# Editing an antibody against a DUF7344 protein

The target is a DUF7344 domain-containing protein from Halobacteria. Its binding site is mostly helical, with a few loop and strand residues.

Target sequence: MTVLDQAHGIPIDPDDAFHVMSNSRRRQVLLSLSQSEEPQTASELAREIAAIENLVAPSEVTGEQRTTVYVALIQSHLEMMDDLGVVDYDERGKRVEATEATKPVANHIREITSACYDPEGSE

Starting antibody Fv: VH: QVQLVQSGSEVKKPGASVTVSCKASGYNFLSNNIHWVRQAPGQGLEWIGWINAYTGKANYGQKFEDRVSMTRETSISTAYMELRSLRSDDTAVYYCLTILVNPDDMFYYWGQGTLVTVSS VL: DIQMTQSPSTLSASVGDRVTITCRASQTIIILLAWYQQKPGKAPNILIYKASTLYNGVPARFSGGGSGTEFTLTISGLQPDDFATYYCQQLDFKPWTFGQGTKVEIK

All structures and binding outcomes here are computer predictions, not measurements. Numbering is sequential along each chain. Antibody residues are marked heavy or light, and all others belong to the target.

## Candidate 1

True or false: leucine in place of light Trp96 weakens predicted binding. True, it becomes weaker, so the starting antibody remains the working design.

The CDR-L3 tryptophan only grazes Gln75, and leucine makes no lasting contact. Two backbone hydrogen bonds also disappear, from light Leu91 to Gln75 and from heavy Pro103 to Arg25. The large ring may therefore brace the surrounding loops.

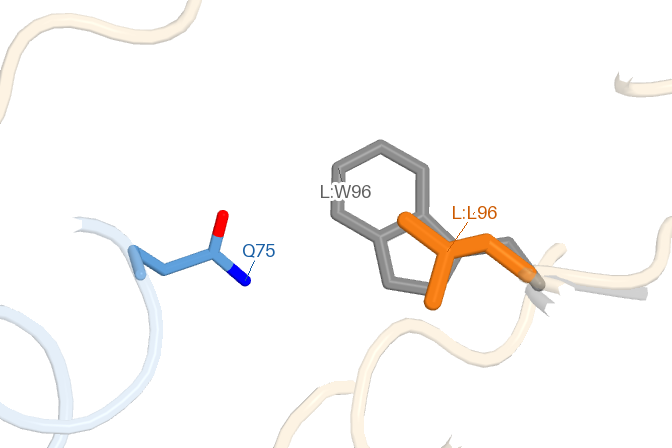
Leucine (orange) in place of light Trp96 (gray), with target Gln75 (blue). Each close-up shows one of several predicted models, with close polar atoms joined by dashes; only those that persist from model to model count as bonds in the text.

## Candidate 2

Does tyrosine in place of light Phe93 reduce predicted affinity? No, it leaves it about the same, and the edit is dropped.

Both rings rest against Arg92 and Lys94 from CDR-L3, so the added hydroxyl appears to offer little.

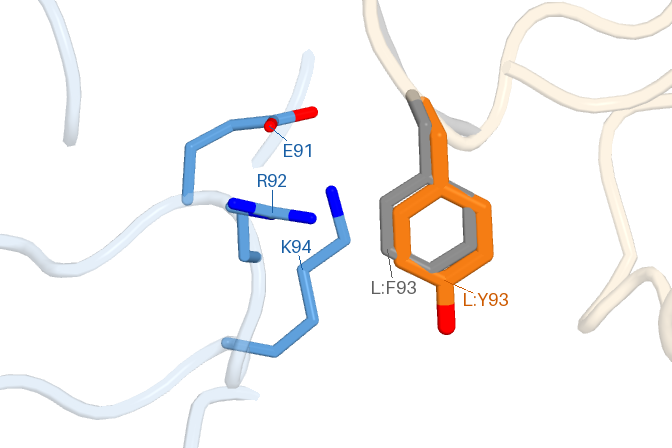
Tyrosine in place of light Phe93, with target Glu91, Arg92 and Lys94.

## Candidate 3

How does a candidate with glycine in place of heavy Ala53 and leucine in place of heavy Pro103 compare with the working design? It does better in predicted affinity, and both edits are carried forward.

Neither alanine nor glycine holds a target contact in CDR-H2. In CDR-H3, proline's backbone hydrogen bond to Arg25 gives way to faint leucine contacts with Arg25 and Thr68. Elsewhere, heavy Asn33 and heavy Tyr54 gain hydrogen bonds to the backbones of Gln75 and Asp15, respectively. Heavy Lys57 settles against Asp83, while light Lys50 leaves Val71. Freer loops might explain the gain, but neither edit can be credited alone.

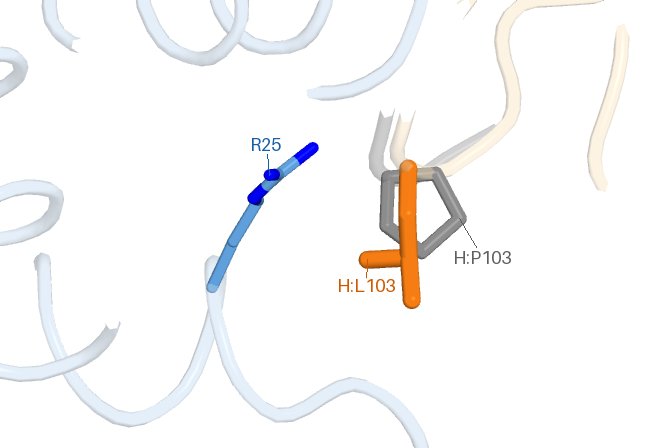
Leucine in place of heavy Pro103, with target Arg25.

## Candidate 4

True or false: arginine in place of heavy Asn52, with valine in place of light Phe93, weakens modelled binding. False; it hardly shifts, and neither edit is kept.

In CDR-H2, arginine trades asparagine's packing against Met80 for a salt bridge to Asp83. The smaller valine keeps Arg92 but loses Lys94. Gains and losses may cancel.

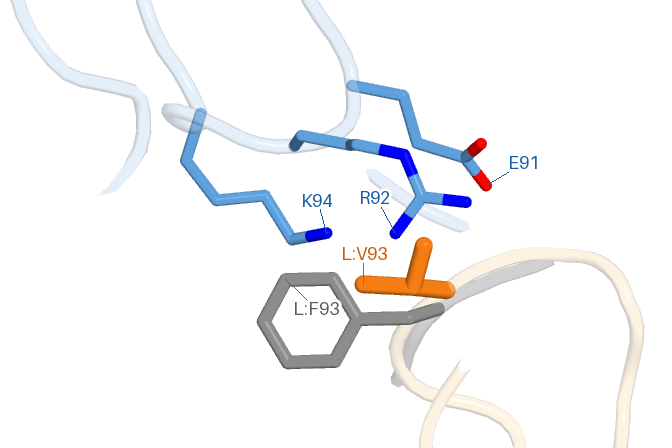
Valine in place of light Phe93, with target Glu91, Arg92 and Lys94.

## Candidate 5

Does lysine in place of heavy Thr55 reduce computed affinity? Yes, sharply, so threonine stays.

Lysine preserves this CDR-H2 position's contact with Leu84 and adds a salt bridge to Asp16. However, heavy Asn33 loses its bond to Gln75, and heavy Asn52 leaves Met80. The long, charged side chain may disturb its neighbours' fit.

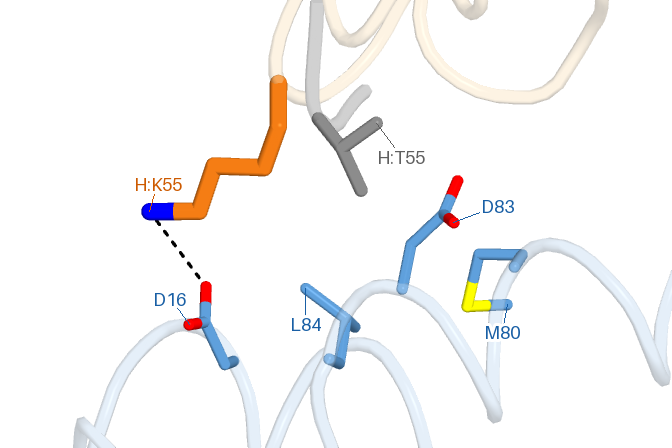
Lysine in place of heavy Thr55, with target Asp16, Met80, Asp83 and Leu84.

## Candidate 6

How does the antibody fare with phenylalanine in place of heavy Ile99 and serine in place of light Phe93? Its predicted affinity falls far short of the working design's, and both edits are dropped.

In CDR-H3, phenylalanine loses isoleucine's marginal contact with Gln75. Serine exchanges ring packing against Arg92 and Lys94 for a hydrogen bond to Lys94. Heavy Val101 also leaves Val71, and heavy Asn33 and heavy Asn52 lose Gln75 and Met80. Added bulk in one loop, lost packing in the other, or both could be responsible.

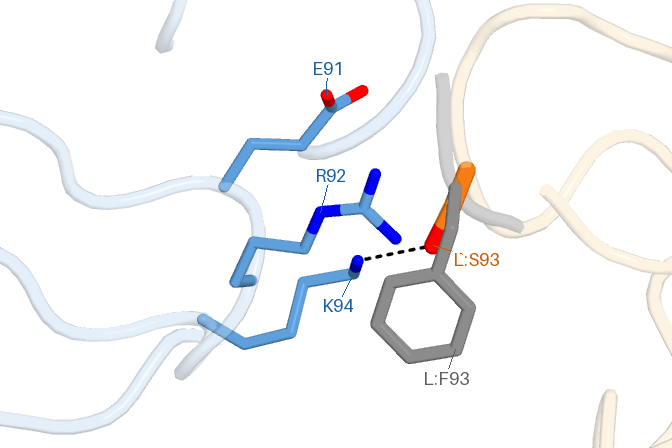
Serine in place of light Phe93, with target Glu91, Arg92 and Lys94.

## Candidate 7

True or false: glutamate in place of heavy Ser31 weakens predicted binding. False, it becomes stronger, and the edit joins the working design.

The CDR-H1 serine only brushes His19, whereas glutamate forms a salt bridge with Arg26. Other contacts are unchanged, so this pairing of opposite charges probably explains the gain.

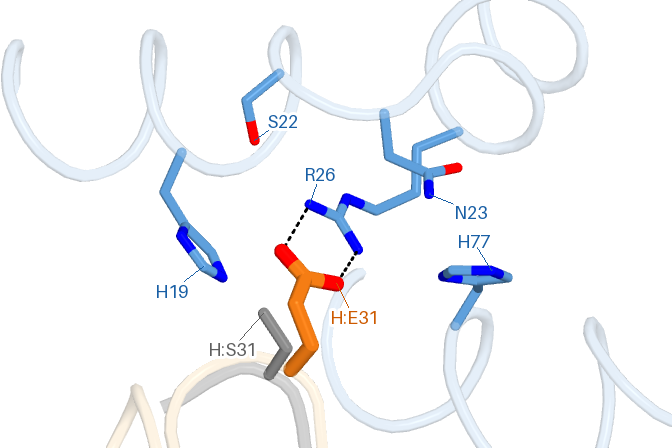
Glutamate in place of heavy Ser31, with target residues including His19 and Arg26.

## Candidate 8

Does serine in place of heavy Asp104 reduce expected affinity? No, it stays about level, and aspartate is retained.

Either residue just skims Thr68, which suggests that this CDR-H3 charge contributes little.

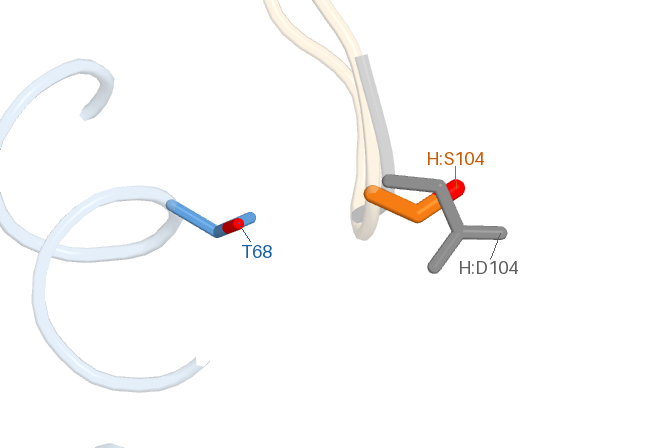
Serine in place of heavy Asp104, with target Thr68.

## Candidate 9

How does arginine in place of heavy Thr55 compare with the working design? It falls short in predicted affinity and is set aside.

Arginine gives up threonine's contact with Leu84 and forms salt bridges to Asp13 and Asp16. As with lysine, heavy Asn33 loses Gln75 and heavy Asn52 loses Met80. Reaching these acidic residues seems to cost more in fit than it returns.

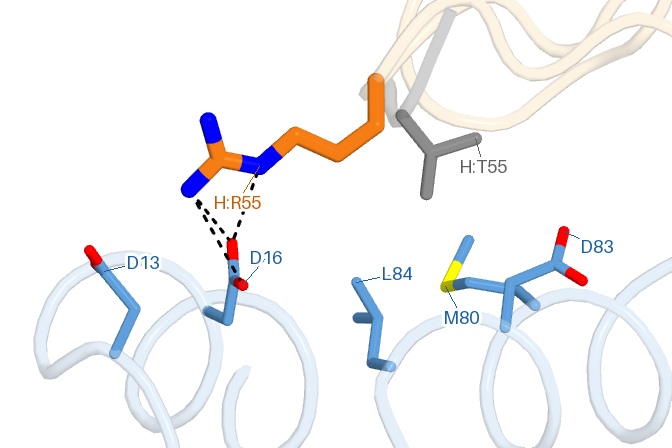
Arginine in place of heavy Thr55, with target residues including Asp13, Asp16 and Leu84.

## Candidate 10

True or false: valine in place of light Ile31, with proline in place of light Phe93, weakens computed binding. False; it changes little, and the working design stands.

In CDR-L1, valine keeps the Tyr70 contact and adds Thr67. Proline loses the packing against Arg92 and Lys94 and scarcely reaches Glu91. Light Asp92 swaps its backbone hydrogen bond to target Lys94 for a salt bridge, but also nears the like-charged Glu91. These changes may offset one another.

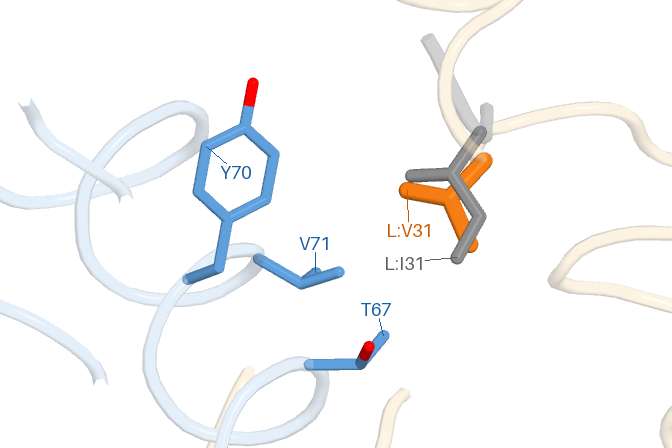
Valine in place of light Ile31, with target Thr67, Tyr70 and Val71.

## Candidate 11

Does leucine in place of heavy Ile99 reduce modelled affinity? No, it is essentially unchanged, so isoleucine stays.

Leucine sits more fully against Gln75, and the heavy Glu31 backbone gains a hydrogen bond to Ser76. Light Leu32 loses Ile74, perhaps evening the balance.

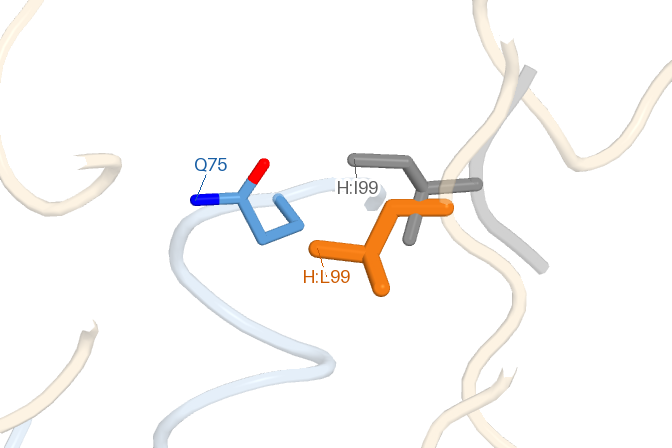
Leucine in place of heavy Ile99, with target Gln75.

## Candidate 12

How does tyrosine in place of heavy Glu31 measure up to the working design? Its predicted affinity is far lower, and glutamate is kept.

Tyrosine lies against His19 but forfeits the Arg26 salt bridge. Heavy Asn33, heavy Asn52 and heavy Tyr54 also lose their respective contacts with Gln75, Met80 and Asp15. Both the missing charge and the ring's bulk probably matter.

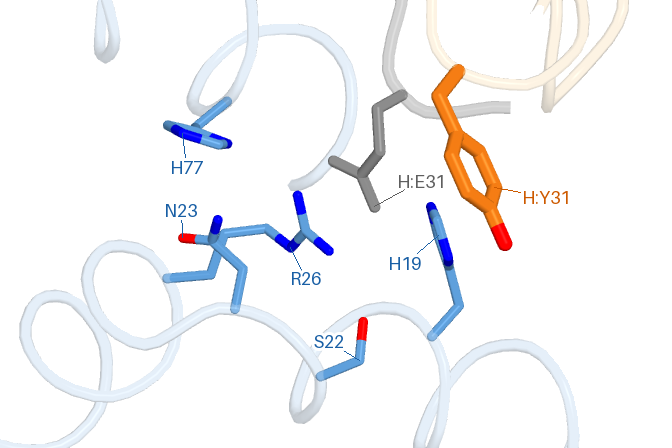
Tyrosine in place of heavy Glu31, with target residues including His19 and Arg26.

## Candidate 13

True or false: serine in place of heavy Glu31, with valine in place of heavy Ile99, weakens predicted binding. True, it becomes weaker, and neither edit is adopted.

Serine has no stable target contact, while valine grazes Gln75 much as isoleucine does. Given candidate 7, the lost Arg26 salt bridge is the likely cause, although valine's effect is not isolated.

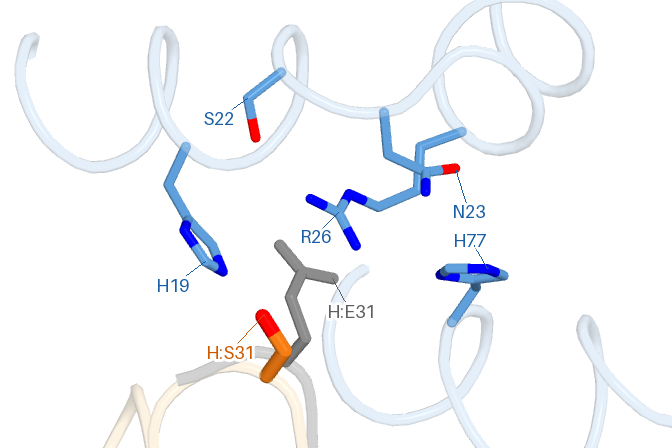
Serine in place of heavy Glu31, with target residues including His19 and Arg26.

## Candidate 14

Do leucine in place of heavy Ile99 and tyrosine in place of light Phe93 together reduce computed affinity? No, they leave it much as it is, and neither is kept.

Leucine again lies closer against Gln75, and tyrosine preserves the contacts with Arg92 and Lys94. A new salt bridge from light Lys50 to Glu64 brings no evident benefit.

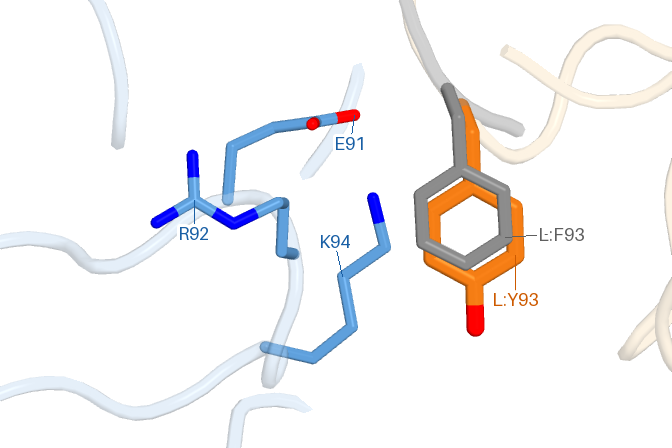
Tyrosine in place of light Phe93, with target Glu91, Arg92 and Lys94.

## What the predictions favor

Candidate 7 is the best design overall, with a confidently modelled interface and far better predicted binding than the start. It carries glutamate in place of heavy Ser31, glycine in place of heavy Ala53 and leucine in place of heavy Pro103.

Final sequence: VH: QVQLVQSGSEVKKPGASVTVSCKASGYNFLENNIHWVRQAPGQGLEWIGWINGYTGKANYGQKFEDRVSMTRETSISTAYMELRSLRSDDTAVYYCLTILVNLDDMFYYWGQGTLVTVSS VL: DIQMTQSPSTLSASVGDRVTITCRASQTIIILLAWYQQKPGKAPNILIYKASTLYNGVPARFSGGGSGTEFTLTISGLQPDDFATYYCQQLDFKPWTFGQGTKVEIK

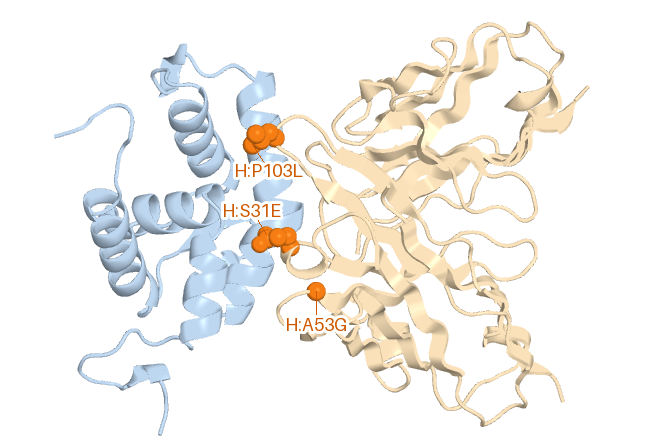
The final complex, with the target pale blue, the antibody pale orange and the edited side chains as orange spheres.

The predictions favor nonpolar side chains against the helical stretch from Tyr70 to Gln75, supplied by heavy Val101, heavy Met106, light Ile30, light Ile31 and light Leu32. Hydrogen bonds tie heavy Asn33 and the light Leu91 backbone to Gln75, and heavy Tyr54 to Asp15 and Asp16. Opposite charges pair heavy Glu31 with Arg26, heavy Lys57 with Asp83, and light Lys94 with Glu79.

Among the edited positions, they favor the acidic heavy Glu31, the compact heavy Thr55, the large ring of light Trp96, and heavy Gly53 together with heavy Leu103. Heavy Asp104 tolerates serine, heavy Ile99 leucine, and light Phe93 tyrosine.

They disfavor long, basic replacements for heavy Thr55, serine or tyrosine in place of heavy Glu31, leucine in place of light Trp96, and the combination of heavy Phe99 with light Ser93. A new salt bridge appears most useful when the surrounding contacts survive.